Reading an antibody interface with a clostridial phosphoglycerate mutase

The surface this antibody covers includes a patch of methionine and phenylalanine side chains, a histidine in a loop, and a strand running into a C-terminal tail with accessible backbone. It belongs to our target, phosphoglycerate mutase from Clostridia, of which the sequence below may be a single domain.

The target: MELVTVRDGSRTVYVEKNLIKQVVIHPQIQQVPGAPAHICGIMLYERIPVVFFRLGDSGSCACGFILGLRDGTMMGVTGEPGTEESGEPGEMAEAMPGIWEKKCDTIE

The starting antibody Fv: VH: QVQLVQSGAEVKKPGASVKVSCKAFGYTFIDYLIHWVRQAPGQGLEWVGWITSRFGNTNYAQKFQGRVTMTRDTSISTAYMELSRLRSDDTAVYYCARSKVNNSALAIWGQGTMVTVSS VL: DIQMTQSPSSVSASVGDRVTIACRASESVKKDLNWYQQRPGKAPQLLIYAASKLVSGVPSRFSGSGSGTDFTLTINSLQPEDFATYYCQQDGRTPLTFGGGTKLEIK

This is the structural model for those sequences.
């Protein structure tokens, strides 16, 4: 499967390329008072409110990745863009639909 | 200290539902998975499913699809498992257990919750 | 689904004995295989992950080996606290599946 890397601090995730609708440089995300810590906020994309999620602790806002999920909904993630890669499902763990992490040999 | 603490024992009649809670302590709750594993008296371990704490996305064993619902509340670092349309063969100890997203070894376990289903 | 077959289902042994427990997967799980110990009335505890990696604090008399479909747990020089039930479990893909367990009893 075709993947695009996204970094947030020391954490690297792999997003399925075919789910990416747009990459927005320095996205203008509006914070939502009282939202859980893993929600960055909301931004409109083609008149649709898109919820943006934080994948790590650094809070990097260099880019926003707008994803069209297989069920027709949209979501966003923030981070630093990386490279395009091929990935094998057996070497990867799906953290959420269409977002993967490399398997590791630590349990902490 | 990293710890999972589960709700107390439940006695239910067939056809009812049960909801078991699992509260996490000593770590960043949204960075991990919570699994549910059950064990009928004198039997082995059976994986029920997992929930990602960050997004609430679930994966259920097919045997439980349609009867189990896993949720979490990130504001109180708590995961829940609800099992509906209970029958006597659902009598078991239900454990929650934590793993990393990218390594599903179950390193931390709750103390277990006994659920008894009897007429 | 990946089926996990453990053998033997029970074993009687004495303190000081060496015991080997086998676990076979119905298809390759590479090294994605974990071992748990469960003492009566207690939650399971992870002993070994990734087929051979010993959890911190677990005694060195426990070891795991294998890859693909065939795995073993070895306990050298059994101690009284080792009499428990042992489970293998694959985590290569969902649904996660456990072996049927091996009960280790005092002879």
């Amino acid at each position: 499967m075709e993947l695009v890397t996204v970094r947030d601090g020391s954490r690297t995730v792999y997003v399925e390329k075919n789910l990416i609708k747009q990459v927005v440089i320095h996205p203008q995300i509006q914070q939502v008072p009282g939202a859980p810590a893993h929600i960055c906020g909301i931004m409109l994309y083609e008149r649709i409110p898109v919820v943006f999620f934080r994948l790590g602790d650094s809070g990097s806002c260099a880019c926003g990745f707008i994803l069209g999920l297989r069920d027709g909904t949209m979501m966003g993630v923030t981070g630093e863009p990386g490279t395009e890669e091929s990935g094998e499902p057996g070497e990867m763990a799906e953290a959420m639909p269409g977002i993967w992490e490399k398997k590791c040999d630590t349990i902490e | 200290q990293v710890q999972l603490v589960q709700s107390g024992a439940e006695v239910k009649k067939p056809g009812a539902s049960v909801k078991v809670s699992c509260k996490a302590f000593g770590y960043t709750f949204i960075d991990y998975l919570i699994h549910w594993v059950r064990q009928a008296p004198g039997q082995g371990l059976e994986w029920v499913g997992w929930i990602t704490s960050r997004f609430g996305n679930t994966n259920y064993a097919q045997k439980f699809q349609g009867r189990v619902t896993m949720t979490r509340d990130t504001s109180i670092s708590t995961a829940y498992m609800e099992l509906s349309r209970l029958r006597s063969d659902d009598t078991a100890v239900y454990y929650c257990a934590r793993s990393k997203v990218n390594n599903s070894a179950l390193a931390i376990w709750g103390q277990g919750t006994m659920v008894t289903v009897s007429s | 689904d990946i089926q996990m077959t453990q053998s033997p289902s029970s074993v009687s042994a004495s303190v000081g004995d060496r015991v080997t427990i086998a676990c076979r997967a119905s298809e390759s799980v590479k090294k994605d295989l974990n071992w748990y110990q469960q003492r009566p009335g207690k939650a399971p505890q992870l002993l070994i992950y990734a087929a051979s990696k010993l959890v911190s604090g677990v005694p060195s008399r426990f070891s795991g080996s294998g890859s693909g479909t065939d795995f073993t747990l070895t306990i050298n020089s059994l101690q009284p606290e080792d009499f428990a039930t042992y489970y293998c479990q694959q985590d290569g893909r969902t649904p996660l599946t456990f072996g049927g367990g091996t009960k280790l009893e005092i002879k």

Nobody has measured binding here; every structure and outcome is a computed prediction. Residues are numbered sequentially along each chain, not by an antibody convention. Each mutant is made from, and compared with, the best design so far, which we call the incumbent.

1. Is the binder weaker or stronger with N to W at heavy-chain position 57? Neither, by prediction, so the incumbent stays. In CDR-H2, N57 rests against target M96 and P97, and tryptophan rests against the same residues. Its large ring apparently adds little here.

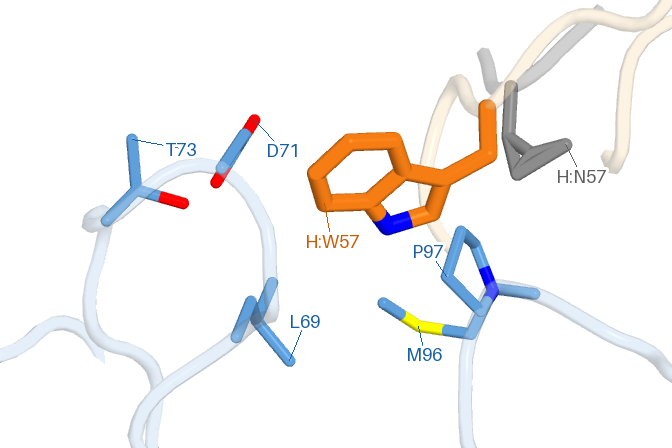
N to W at heavy-chain position 57 near target M96 and P97, with the old side chain gray, the new one orange and target residues blue. Here and below, any dashes link polar atoms that lie close in one sampled model; the discussion ignores those that don't recur across predictions.

2. Would Y to K at light-chain position 49 be a gain or a loss for binding? A predicted loss, and we keep tyrosine. This framework residue hydrogen-bonds to the backbone of target D105 and lies against I107. Lysine makes no lasting contact, and the antibody sits differently, suggesting that the ring and its hydroxyl help position the target's tail.

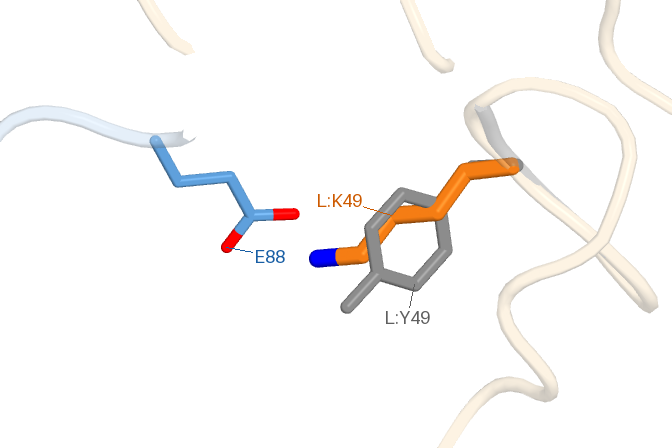
Y to K at light-chain position 49, with target E88 drawn and the incumbent superimposed on the mutant's pose.

3. Does I to Q at heavy-chain position 30 weaken or strengthen binding? It weakens predicted binding greatly, so isoleucine stays. I30, in CDR-H1, leans on target H38, whereas the glutamine mutant cannot be placed reliably on the target. A nonpolar side chain may suit the histidine ring better than an amide, though that contact alone hardly explains so large an effect.

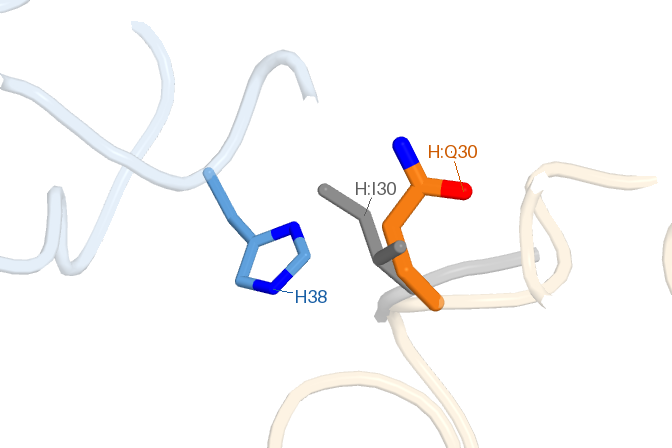
I to Q at heavy-chain position 30, beside target H38.

4. Suppose the incumbent acquires R to N at heavy-chain position 54: which way does binding move? Downward, the prediction says, and the edit is dropped. This CDR-H2 arginine lies against target H38 and L55 and hydrogen-bonds to the backbone of the target's own R54. Asparagine retains only a backbone hydrogen bond to H38. The edit does remove a positive charge close to target R11, but the long side chain's contacts seem to outweigh that repulsion.

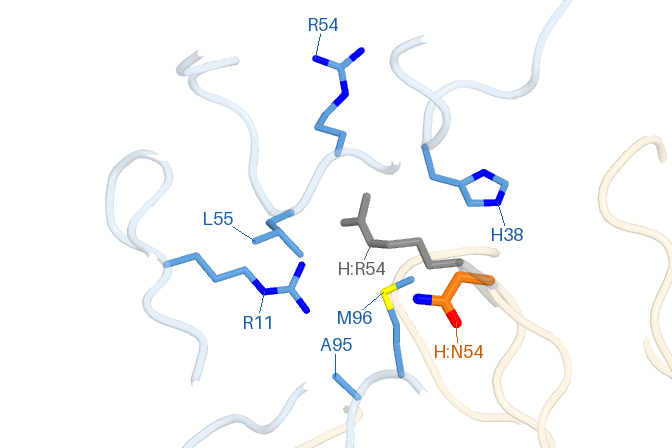
R to N at heavy-chain position 54, among target R11, H38, R54 and L55.

5. Weaker or stronger with V to R at heavy-chain position 101? Far weaker, as modelled, so valine remains. This CDR-H3 residue nestles against target A95 and E101. We might expect arginine to pair with that glutamate, but no trustworthy complex emerges. Its length, or its charge near target R11, may be the obstacle.

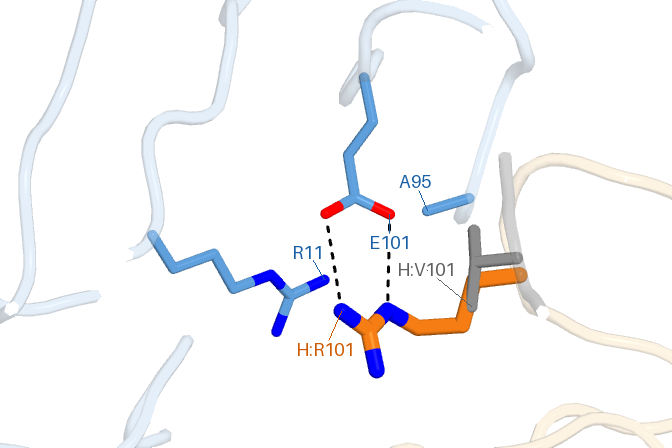
V to R at heavy-chain position 101, with target R11, A95 and E101.

6. Is N to Y at heavy-chain position 103 a gain or a loss? A large computed loss, leaving the incumbent in place. N103, in CDR-H3, hydrogen-bonds to the backbone of target C104 and T106. With tyrosine, the antibody's placement becomes uncertain. A compact amide can both donate and accept hydrogen bonds at close range, in a geometry that a bulky ring probably cannot copy.

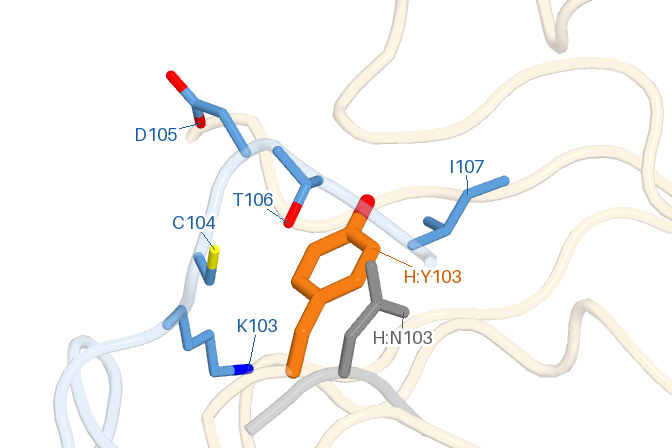
N to Y at heavy-chain position 103, along target K103 through I107.

7. Does N to F at the same heavy-chain position strengthen binding or weaken it? It weakens it sharply in the prediction, and asparagine stays. Phenylalanine's side chain cannot hydrogen-bond to target C104 or T106, and again there is no dependable arrangement to inspect. Rings with and without a hydroxyl fare alike, which points to a need for the small amide.

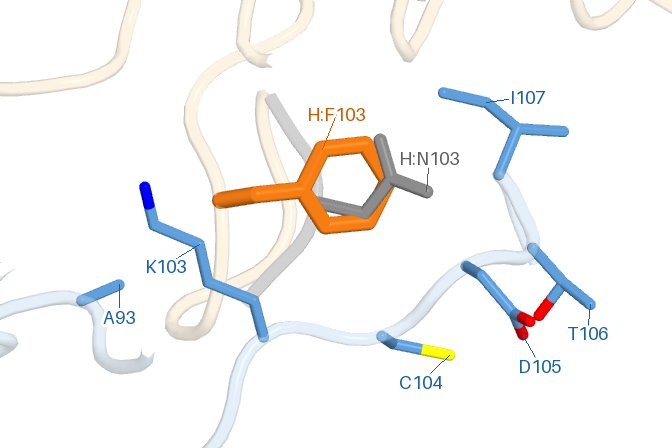
N to F at heavy-chain position 103, with target A93 and K103 through I107.

8. If we make N to Y at heavy-chain position 102, where does binding go? Steeply downward, by prediction, so we leave the edit behind. This CDR-H3 asparagine hydrogen-bonds to the backbone of target K102, touches C104, and pairs its own backbone with that of C104. The mutant has no clear seat on the target, plausibly because a ring crowds this close approach of the chains.

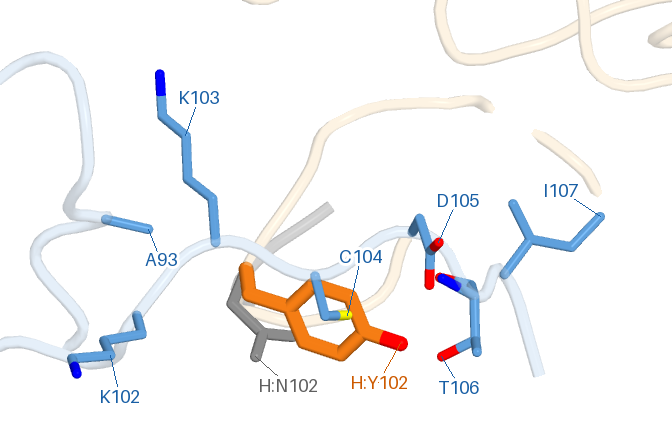
N to Y at heavy-chain position 102, overlaid on the incumbent's pose, with target K102 through I107.

9. Weaker or stronger with K to N at heavy-chain position 100? Much weaker, as computed, and lysine is kept. From CDR-H3, K100 stretches along target C104, I107 and E108 and hydrogen-bonds to T106. The asparagine complex is too uncertain to read. Presumably the shorter side chain lacks the reach and hydrocarbon surface of lysine, and the lost charge may matter too.

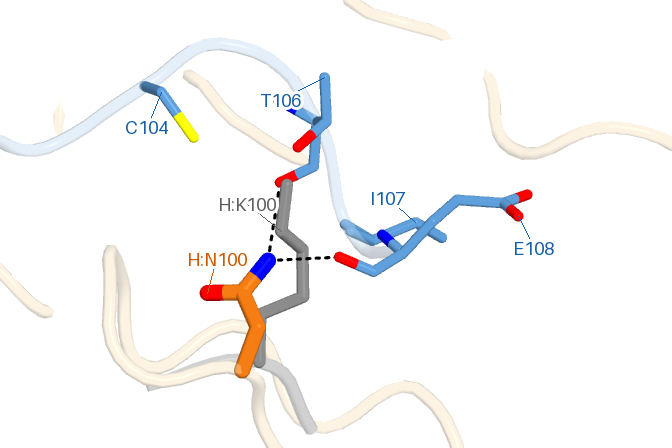
K to N at heavy-chain position 100, with target C104, T106, I107 and E108.

10. Would N to S at heavy-chain position 57 be a gain or a loss? A predicted gain, and this mutant becomes the incumbent. Serine keeps the contact with target M96 and gives up P97. Meanwhile heavy-chain T52 gains a hydrogen bond to the backbone of target A95, and heavy-chain N102 now touches target K102. Since tryptophan is tolerated here, simple crowding is an unlikely explanation; serine may instead help its neighbours settle.

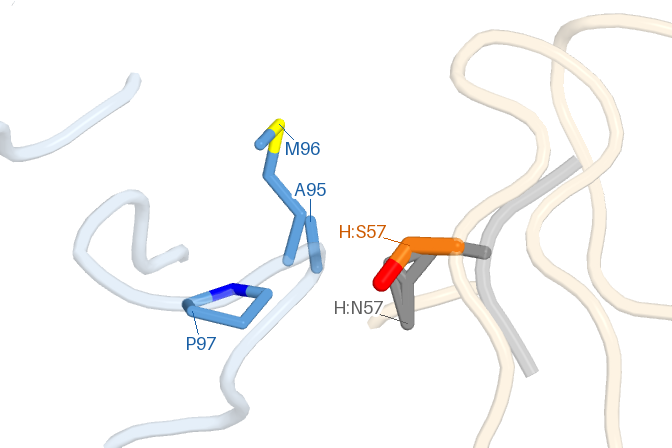
N to S at heavy-chain position 57, beside target A95, M96 and P97.

11. Does V to M at heavy-chain position 101 weaken or strengthen binding? It weakens modelled binding severely, so valine stays. Methionine still touches target A95 but loses E101. Heavy-chain N102 also parts from target K102, and light-chain G92 loses a backbone hydrogen bond to target K103. Taken with the arginine mutant, this suggests a site that suits a short, branched side chain better than a long one, charged or not.

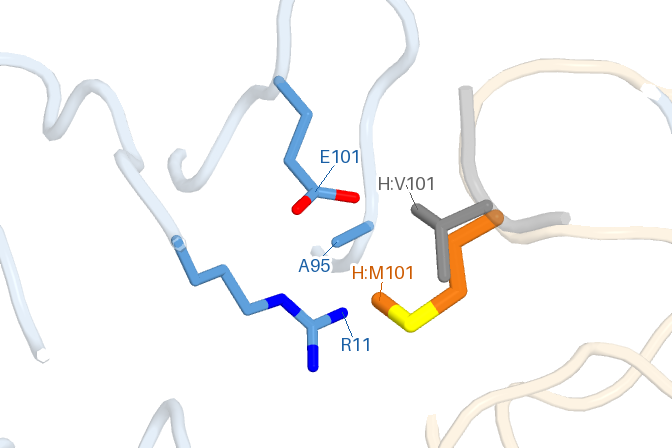
V to M at heavy-chain position 101, with target R11, A95 and E101.

12. Imagine the incumbent with S to R at heavy-chain position 104: which way does binding move? Upward, by prediction, and we carry the edit forward. Serine at this CDR-H3 position has no persistent partner, while arginine reaches target A93 and hydrogen-bonds to the backbone of E94, the likely source of the gain. The contacts of heavy-chain N102 with target K102 and light-chain G92 with target K103 are lost here too, so their loss alone probably does not explain the previous result.

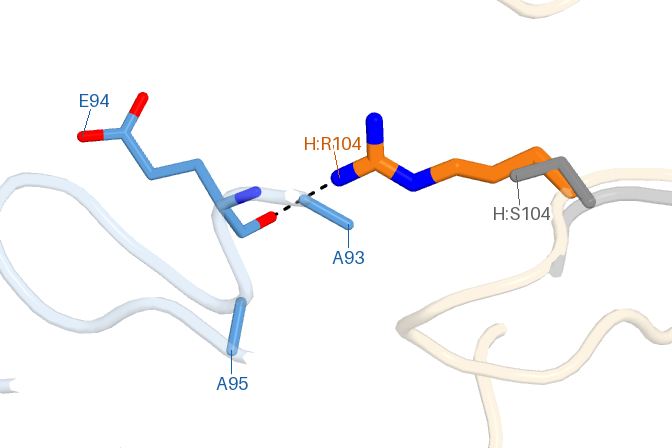
S to R at heavy-chain position 104, near target A93, E94 and A95.

13. Weaker or stronger with R to P at heavy-chain position 104? Weaker, as predicted by the model, so arginine remains. Proline gives up target A93 and E94 and finds no stable replacement. Heavy-chain N103 also stops resting on target T106, although light-chain L46 gains contact with target I107. Proline has neither arginine's reach nor its hydrogen-bond donors, which probably accounts for the decline.

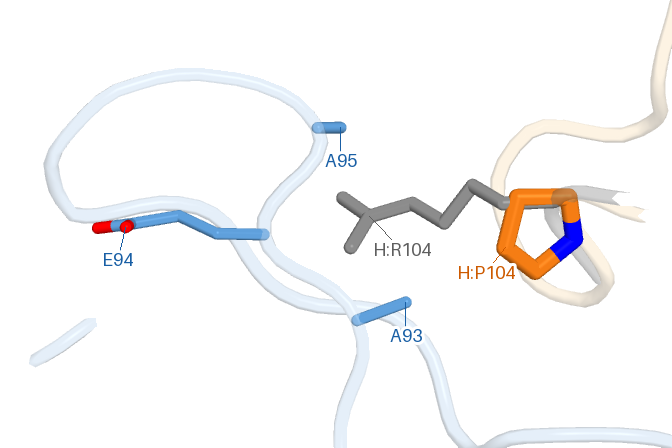
R to P at heavy-chain position 104, near target A93, E94 and A95.

14. Is G to A at light-chain position 92 a gain or a loss? Neither one, as computed, and the incumbent keeps glycine. Either residue at this CDR-L3 position only grazes target K103, so the added methyl group seems to have little to grip or disturb.

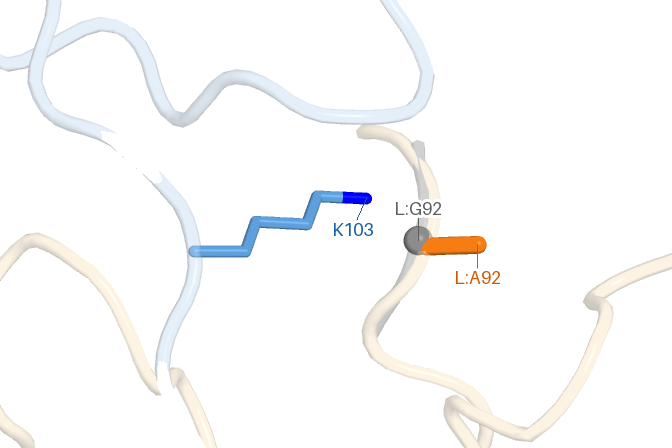
G to A at light-chain position 92, beside target K103.

15. Does R to L at heavy-chain position 104 strengthen or weaken binding? It weakens predicted binding greatly, and we keep arginine. Leucine holds neither target A93 nor E94. Heavy-chain T52 also loses its hydrogen bond to target A95, and heavy-chain N103 its packing against target T106. Nonpolar bulk looks a poor match for exposed backbone, and the disturbance at T52 may explain why leucine costs more than proline.

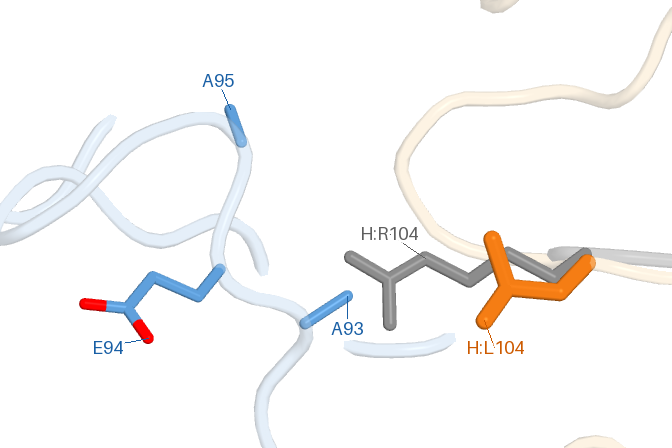
R to L at heavy-chain position 104, near target A93, E94 and A95.

16. If the incumbent takes on T to N at heavy-chain position 52, where does binding go? Upward in the prediction, giving us a new incumbent. In CDR-H2, both threonine and asparagine hydrogen-bond to the backbone of target A95. With asparagine, heavy-chain S57 bonds to that backbone as well, and heavy-chain N102 comes against target K103. The benefit seems to lie in how the surrounding residues line up.

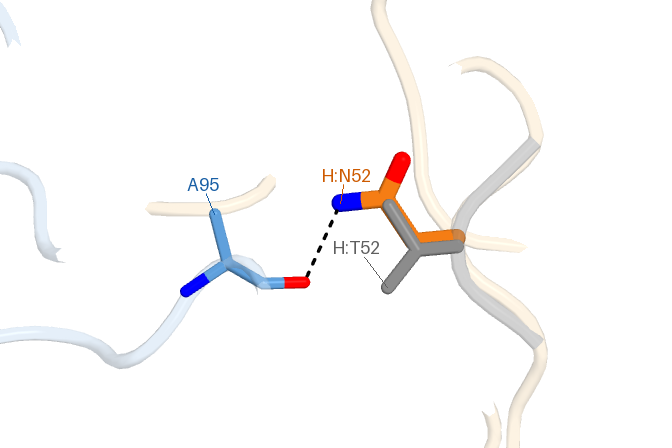
T to N at heavy-chain position 52, beside target A95.

17. Weaker or stronger with F to W at heavy-chain position 55? Weaker, as modelled, so phenylalanine stays. This CDR-H2 ring sits among target F53, L55, M75 and M96. Tryptophan touches all of these and adds V77 and A95, so the contacts do not explain the result. Perhaps the larger ring fits only with strain.

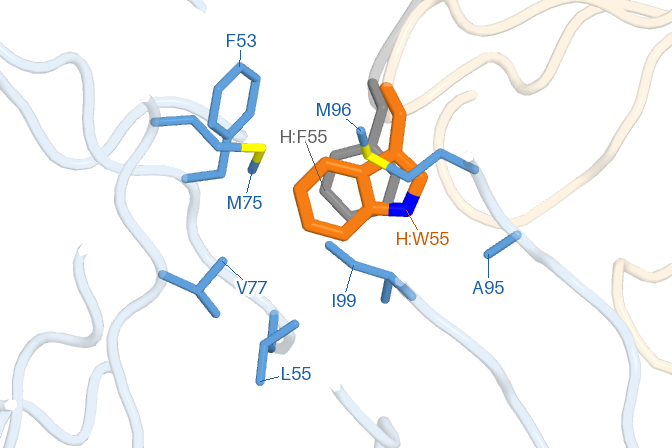
F to W at heavy-chain position 55, among target F53, L55, M75, V77, A95 and M96.

The best design overall carries three heavy-chain edits: T to N at position 52, N to S at position 57 and S to R at position 104. It is predicted to bind far better than the starting antibody, and its interface is modelled with confidence.

Its sequence: VH: QVQLVQSGAEVKKPGASVKVSCKAFGYTFIDYLIHWVRQAPGQGLEWVGWINSRFGSTNYAQKFQGRVTMTRDTSISTAYMELSRLRSDDTAVYYCARSKVNNRALAIWGQGTMVTVSS VL: DIQMTQSPSSVSASVGDRVTIACRASESVKKDLNWYQQRPGKAPQLLIYAASKLVSGVPSRFSGSGSGTDFTLTINSLQPEDFATYYCQQDGRTPLTFGGGTKLEIK

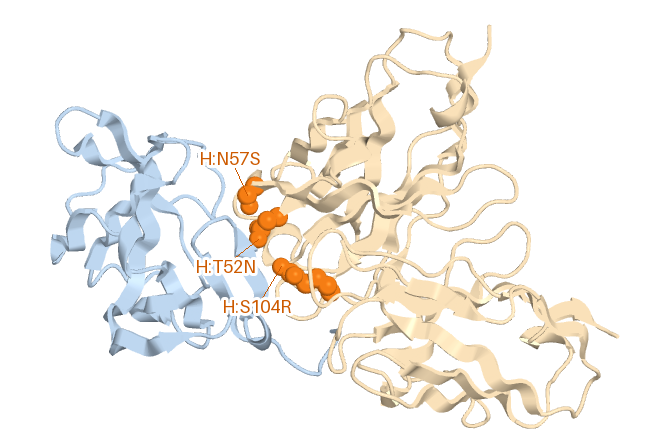
The whole final complex, with the target pale blue, the binder pale orange and the side chains that differ from the start as orange spheres.

What, then, does this target want from a binder? Above all, the predictions favor polar side chains that meet its backbone. Along the target's tail, that means heavy-chain N102 and N103, supported by the long heavy-chain K100 and the aromatic light-chain Y49. At target A93 to A95, it means a far-reaching donor, heavy-chain R104, together with the small polar heavy-chain N52 and S57.

Elsewhere the predictions favor a close fit from the heavy chain: F55 in the hydrophobic patch, compact V101 against target A95 and E101, and I30 and R54 around target H38. On that chain they argue against rings at 102 and 103, long side chains at 101, proline or leucine at 104, glutamine at 30, shortening 54 or 100, and enlarging the ring at 55. On the light chain, they argue against trading the tyrosine at 49 for lysine.